# Pairing with a strand of a siphovirus-type tail protein

A site built largely from β-strands poses a problem of register. A partner must line up with the backbone's hydrogen-bond donors and acceptors while fitting side chains that are nonpolar at one position and charged at the next. Here the target is a siphovirus-type tail component C-terminal domain-containing protein from Veillonella seminalis, and the partner is a 90-residue minibinder. All structures and outcomes come from comparing computed interfaces, not from measurement.

Target: MEVTKAPMVVHNLGSVDTPMTFRLIPKKEMPAVTIWHEEMKKHMKLSDALLIAPRMAMVNTKEGTVWRDEANSINTFSGQFLSAVPGKNTFFYTGGAGRIEISFTNRWFL

Starting binder: MEERLDGKTPDEAVDDLLALLAGDRDITNTYTIPVENGSRDPDVLPSATLRRLRPDDPDRRVYELVITYPFVLDDGREVLRTIIIRAEVN

The two are predicted to dock like this:
């Protein structure tokens, strides 16, 4: 079961770009994932045949790391580590069905 | 206290709620977003609810916003989608 260009909208209420964490949680599997950042025109891809439920992948864009559970899986990654820009961030997901957890801190410089 | 999404788009509701919670402090938030093909269930209505988590802990200001809203799939079908936003005020 695969979805194409599923929108994921998040709002960075701060005044600066901030790094993000993406947790990919497959319903069944997510062997080929693309996440496109519309405002930045950049993408991340994960190609990992072992990303099968109940396993999860964690992409940390501050540290530049990718882990499938406790296994380092940086070799599955291509593209660019994405950030949340101030304002609306529109990501488009293509891959296996499931859910994505997106985390970041909204920061202000006065 | 729970609030309903009356007359607002999901984006407007998120912006209003997070801005109200932030004041002048940083907020760390997590969005949980389903990526799946759904269907329109006529019994499920658009909604937004906000609640404080761990209300007995005065040192932790953690809130949960649950938003159900319609969106259009690539093939033109309209479905309902529920996202969860957990926010901690630092």
């Amino acid at each position: 079961m695969e979805v194409t260009k599923a929108p994921m909208v998040v709002h960075n209420l701060g005044s600066v770009d901030t790094p993000m964490t993406f947790r990919l949680i497959p319903k069944k599997e997510m062997p080929a994932v693309t996440i496109w950042h519309e405002e930045m025109k950049k993408h991340m891809k994960l190609s990992d045949a072992l990303l099968i439920a109940p396993r999860m992948a964690m992409v940390n864009t501050k540290e530049g790391t990718v882990w499938r559970d406790e296994a380092n899986s940086i070799n599955t990654f291509s593209g660019q580590f994405l950030s949340a820009v101030p304002g609306k961030n529109t990501f488009f997901y293509t891959g296996g069905a499931g859910r994505i957890e997106i985390s970041f801190t909204n920061r202000w410089f006065l | 206290m729970e609030e309903r999404l009356d007359g607002k788009t999901p984006d407007e509701a998120v912006d209003d709620l997070l801005a109200l919670l932030a004041g002048d402090r940083d907020i760390t938030n997590t969005y949980t977003i389903p990526v799946e093909n759904g269907s329109r269930d006529p019994d499920v209505l658009p909604s937004a609810t906000l609640r404080r988590l761990r209300p007995d802990d005065p040192d932790r200001r953690v809130y949960e916003l649950v938003i159900t809203y319609p969106f259009v799939l690539d093939d033109g079908r309209e479905v309902l989608r529920t996202i969860i936003i957990r926010a901690e005020v630092n």

The binder's second strand pairs, from Ile27 to Val35, with the target backbone from Asn106 to Gly98. Its first helix rests against target His11 and Leu13. Each mutant is made from the current lead, initially the starting design.

## The helix and the paired strand

When Asp15Gln/Arg81Leu is introduced, predicted binding is greatly weakened. Binder Asp15 hydrogen-bonds to target His11, and binder Arg81 to the backbone of target Pro7. Glutamine removes a charge and leucine cannot donate a side-chain hydrogen bond, but the mutant has no reliable pose to show which matters.

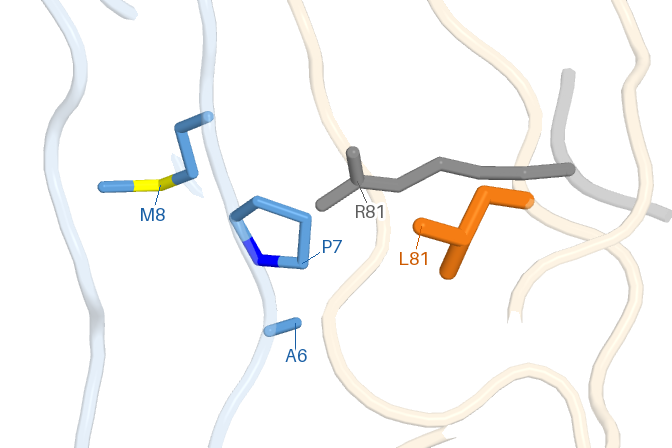
Arg81Leu near target Ala6, Pro7 and Met8, with the old side chain gray, the new one orange and the target's residues blue. Only one of the repeated predictions is pictured each time, with dashes for its possible hydrogen bonds; some don't hold up in repeat predictions, and the text doesn't count them.

With the current lead as the baseline, Arg25Met/Tyr31Asp sharply lowers predicted affinity. Binder Arg25 only grazes target Trp108, whereas Tyr31 lies against target Val10 and Phe104 and hydrogen-bonds to the backbones of His11 and Ile102. Neither replacement keeps a steady contact, and the pose shifts. Putting a small charge in an aromatic ring's nonpolar seat is the likelier cause.

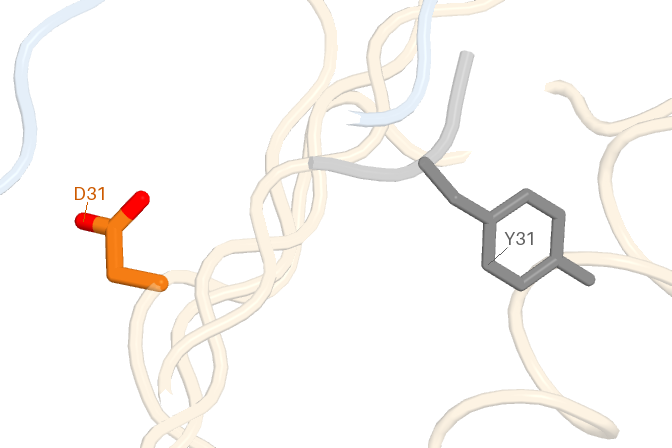
Tyr31Asp, with the old binder laid onto the new pose.

For Asp11Thr/Asn37Asp, binding is expected to hold about level. Binder residue 11 gives up its packing on target His11 and its salt bridge to Lys88, while residue 37 merely brushes the target before and after. That salt bridge appears dispensable, and the starting design remains the lead.

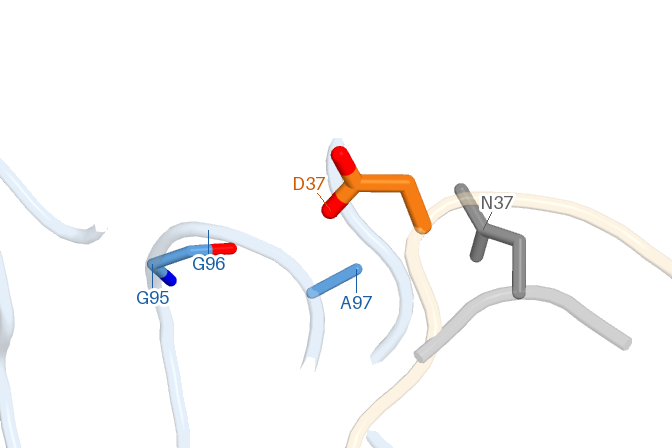
Asn37Asp near target Gly95, Gly96 and Ala97, with the old binder laid onto the new pose.

## Around Arg99 and Leu13 of the target

The Pro34Asp/Val72Thr change seems to help predicted binding. Binder Pro34 scarcely reaches target Gly98 and Arg99, but aspartate forms a salt bridge with Arg99. Residue 72 has no steady target contact in either form. Charge pairing, or relief from proline's poor fit in a strand, may explain the gain, though neither edit is tested alone. Both carry forward into the new lead.

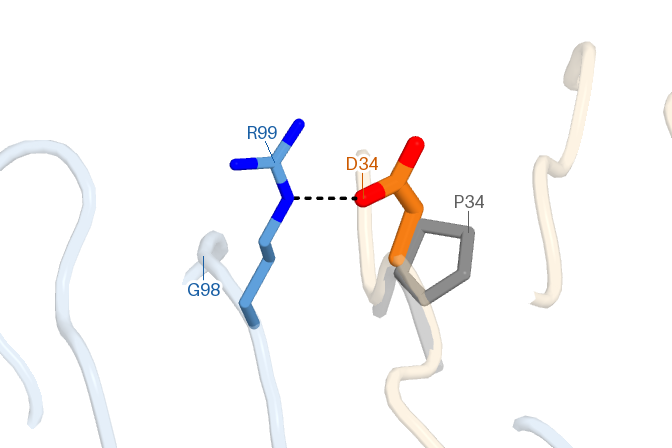
Pro34Asp beside target Gly98 and Arg99.

When Leu18Ala/Arg81Gln is introduced, predicted binding is weakened. Binder Leu18 covers target His11 and Leu13; alanine reaches only Leu13, and binder Leu21 loses its own contact there. Gln81 preserves the hydrogen bond to the target's Pro7 backbone, so thinner nonpolar packing along the helix is the more plausible cost.

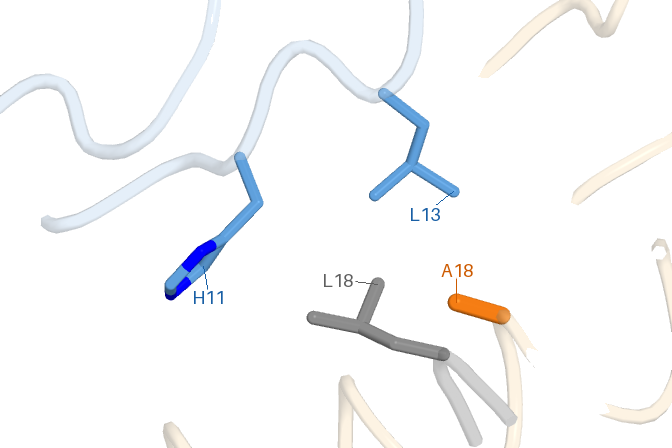
Leu18Ala beside target His11 and Leu13.

Against the current lead, Thr32Asn/Arg81Met raises predicted affinity. Binder Thr32 simply rests on target Glu101, while asparagine hydrogen-bonds to it and also contacts Arg99, so an amide appears to suit this charged pair. Met81 makes no steady target contact, suggesting that the bond to Pro7 is expendable. The credit cannot be divided, and both edits join the lead.

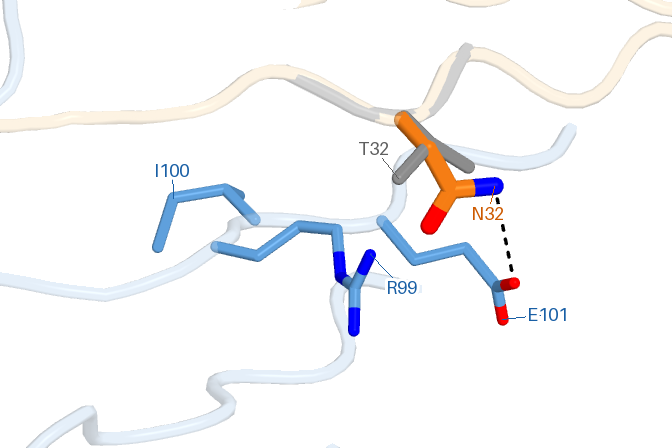
Thr32Asn beside target Arg99, Ile100 and Glu101.

## The end of the strand and the supporting fold

For Val35His/Glu36Trp, binding is expected to fall steeply. Binder Val35 nestles among target Tyr93, Ala97, Gly98 and Ile100, and in the current lead Glu36 forms a salt bridge with target Lys27. The mutant cannot be placed with confidence. Histidine may be too bulky and polar for valine's niche, and tryptophan cannot supply the charge.

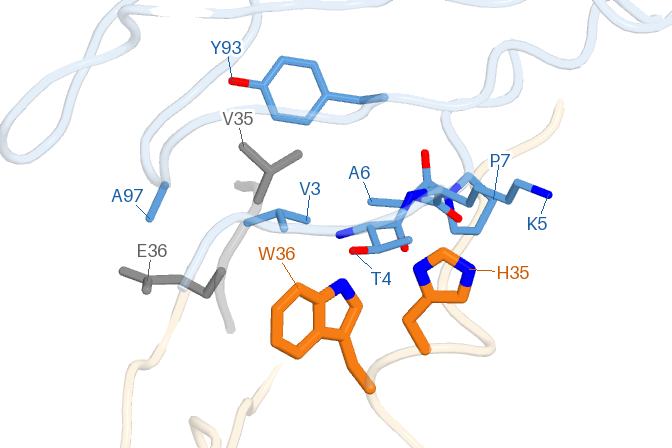
Val35His/Glu36Trp laid onto the earlier pose, near target Val3 through Pro7, Tyr93 and Ala97.

The Glu12Gln/Thr68Arg change seems to hurt badly, leaving no dependable predicted pose. Neither binder Glu12, in the first helix, nor Thr68, in the fourth strand, steadily touches the target. The contacts do not explain the loss, although an effect on the binder's own fold is possible.

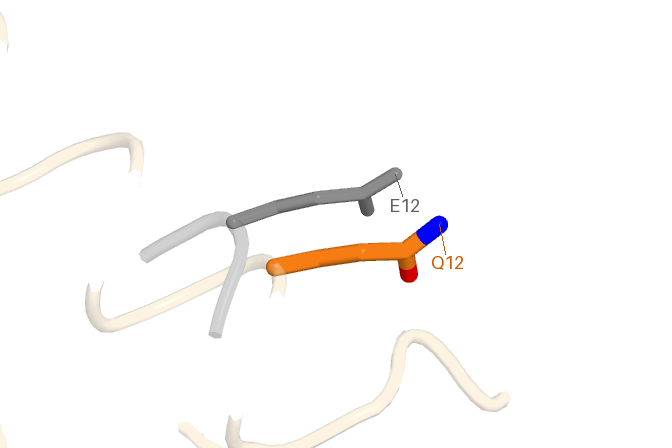
Glu12Gln in the binder.

When Asn32Thr/Arg61Glu is introduced, predicted binding is greatly weakened. Binder Thr32 still lies against target Arg99 and Glu101 but lacks the hydrogen bond, and binder Asn29 loses one to the target's Phe104 backbone. The charge reversal at residue 61, in the binder's fourth strand, involves no steady target contact. This mutant alone cannot assign the loss.

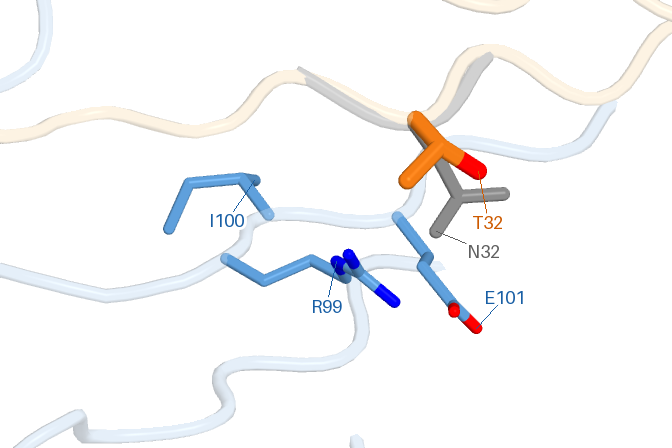
Asn32Thr beside target Arg99, Ile100 and Glu101.

With the current lead as the baseline, Arg25Trp/Glu36Asp lowers predicted affinity by a wide margin. Tryptophan brings bulk to a binder loop that only skims target Trp108. Aspartate keeps the charge of binder Glu36 but is one methylene shorter, and so might not reach target Lys27. With no trustworthy pose, both explanations remain conjecture.

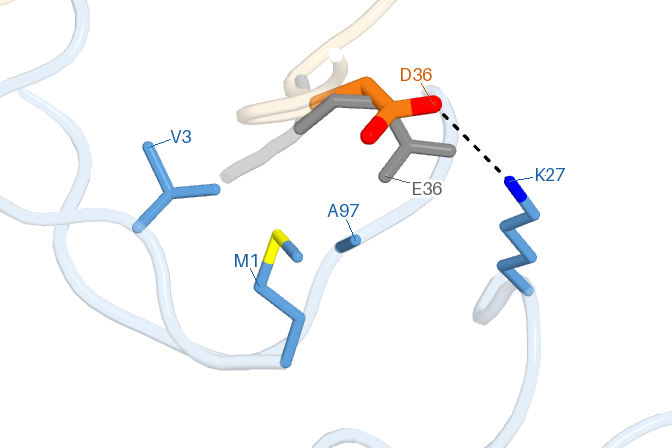
Glu36Asp near target Met1, Val3, Lys27 and Ala97.

## Along both faces of the strand

For Asn32Thr/Leu45Pro, binding is expected to stay about the same, and the lead is unchanged. Binder Thr32 retains target Arg99 but loses Glu101, while loop residue 45 has no steady target contact either way. Threonine is thus tolerable here. That points to Arg61Glu, alone or in combination, for the earlier loss, and cautions against overrating the Asn32 hydrogen bond.

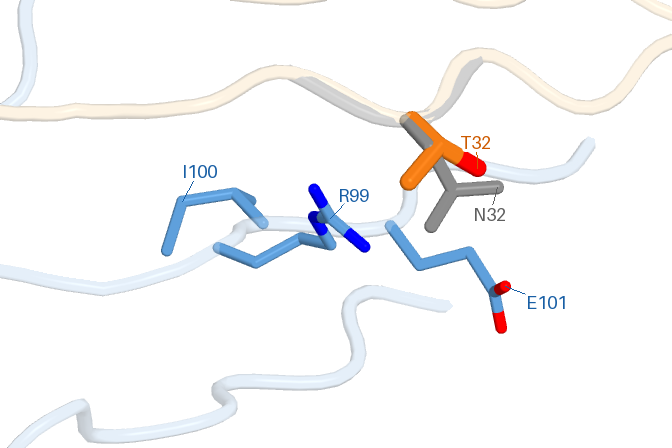
Asn32Thr, from the mutant with Leu45Pro, beside target Arg99, Ile100 and Glu101.

The Tyr31Phe/Asp34Asn change seems to do great harm, and no convincing pose is predicted. Phenylalanine keeps the ring of binder residue 31 but lacks the hydroxyl for bonding to the target's His11 backbone. Asparagine neutralizes binder Asp34, which in the current lead only grazes target Gly98 and Arg99. The hydroxyl is therefore the stronger suspect, though it is not isolated.

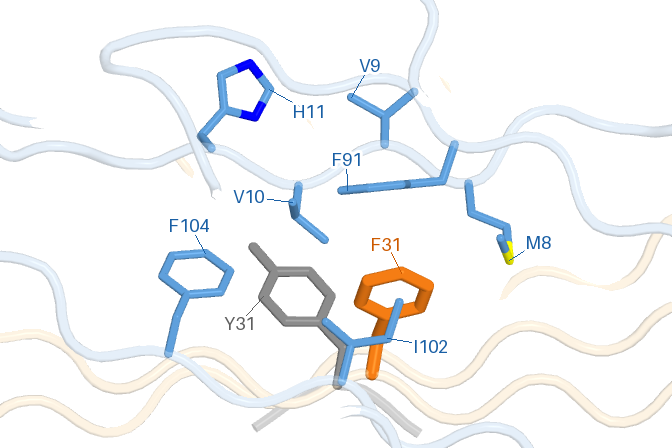
Tyr31Phe among target residues including Val10, His11, Ile102 and Phe104.

When Ile33Gln/Asn37His is introduced, predicted binding is severely weakened. Binder Ile33 leans on target Met8 and pairs with the Ile100 backbone; Asn37 now contacts target Met1 and Val3 and hydrogen-bonds to the Val3 backbone. The mutant adopts a different pose in which neither position holds a steady contact. A polar amide probably suits Met8 poorly, and histidine may add to the misfit.

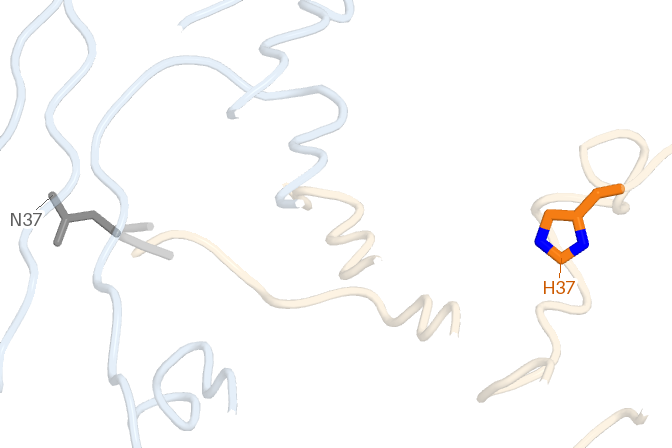
Asn37His, with the old binder laid onto the new pose.

Relative to the current lead, Asn32Gln/Glu36Gln markedly lowers predicted affinity. One edit lengthens the binder amide that bonds to target Glu101, and the other removes the charge facing target Lys27. No reliable pose emerges. Since position 32 can do without its hydrogen bond, the lost charge may matter more, although a longer side chain could also be awkward.

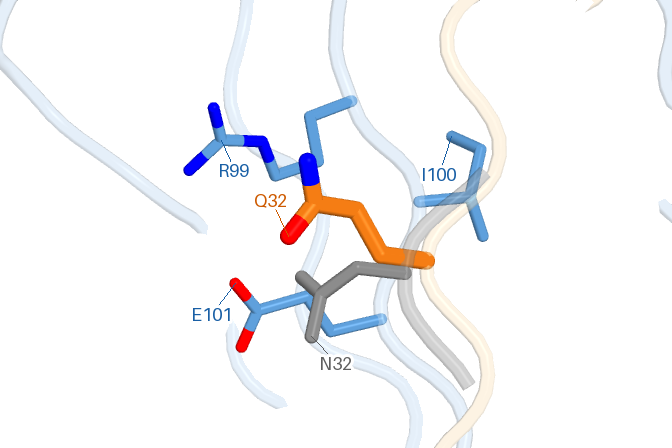
Asn32Gln near target Arg99, Ile100 and Glu101.

For Thr28Ser/Ile33Met, binding is expected to fall. Binder Ser28 loses threonine's hydrogen bond to target Thr105. Met33 keeps the contact with target Met8 and the backbone pairing with Ile100, and also reaches Ile102, yet the mutant fares worse. Both edits remove β-branching, which favors strand geometry, so a looser strand is one possible reason.

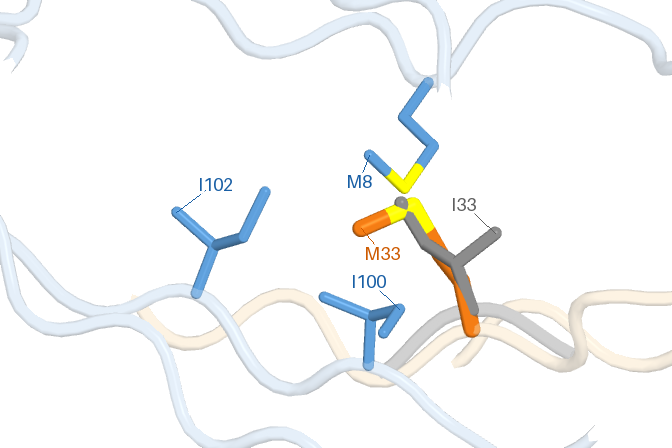
Ile33Met among target Met8, Ile100 and Ile102.

The Glu36Val/Leu73Glu change seems to hurt predicted binding. Binder Val36 forfeits the salt bridge with target Lys27 and only brushes Val3 and Ala97. Binder Glu73, like the leucine it replaces, hardly reaches Lys27, so the relocated charge offers no substitute. Every mutant that replaces Glu36 fares worse, although each carries a second edit.

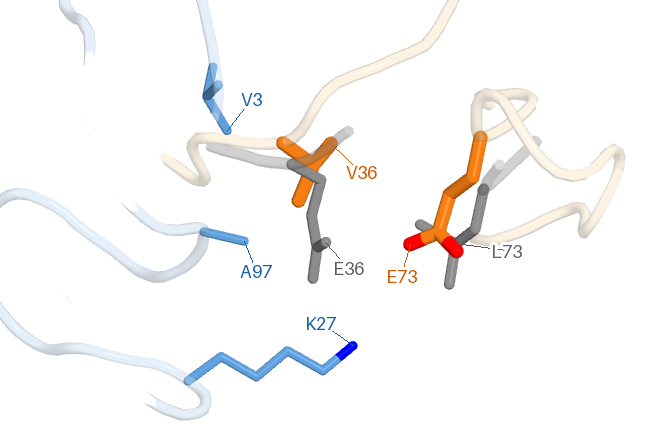
Glu36Val/Leu73Glu near target Val3, Lys27 and Ala97.

## The assembled interface

The best design carries Thr32Asn/Pro34Asp/Val72Thr/Arg81Met. It is predicted to bind better than the starting design, and its interface is modelled with confidence.

Final binder: MEERLDGKTPDEAVDDLLALLAGDRDITNTYNIDVENGSRDPDVLPSATLRRLRPDDPDRRVYELVITYPFTLDDGREVLMTIIIRAEVN

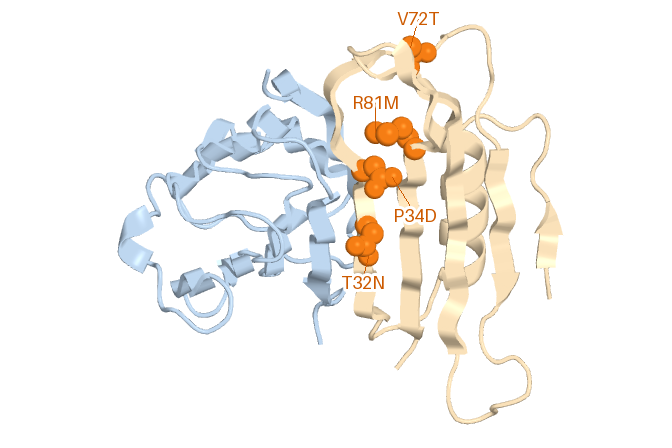
The final complex, with the target pale blue, the binder pale orange and side chains that differ from the start as orange spheres.

The predictions favor a binder strand that pairs with the target backbone from Gly98 to Asn106. On one face they favor Tyr31, hydroxyl included, against target Val10, Phe104 and the His11 backbone, with branched, nonpolar Ile33 on Met8 and compact Val35 by Tyr93 and Ile100. On the other they favor polar side chains: Thr28 toward target Thr105, Thr30 toward Ser103, Asn32 or possibly threonine over Arg99 and Glu101, and full-length Glu36 opposite Lys27. Asp34 belongs to the favored design, although its salt bridge does not persist. In the helix, a leucine-sized side chain at binder position 18 appears to suit target His11 and Leu13.

The predictions argue against charged or amide side chains at binder positions 31 and 33, bulk at 35, and shortening or neutralizing Glu36. They also counsel care with charge changes away from the interface, which accompany large computed losses. Because the edits come in pairs, each of these preferences remains an inference.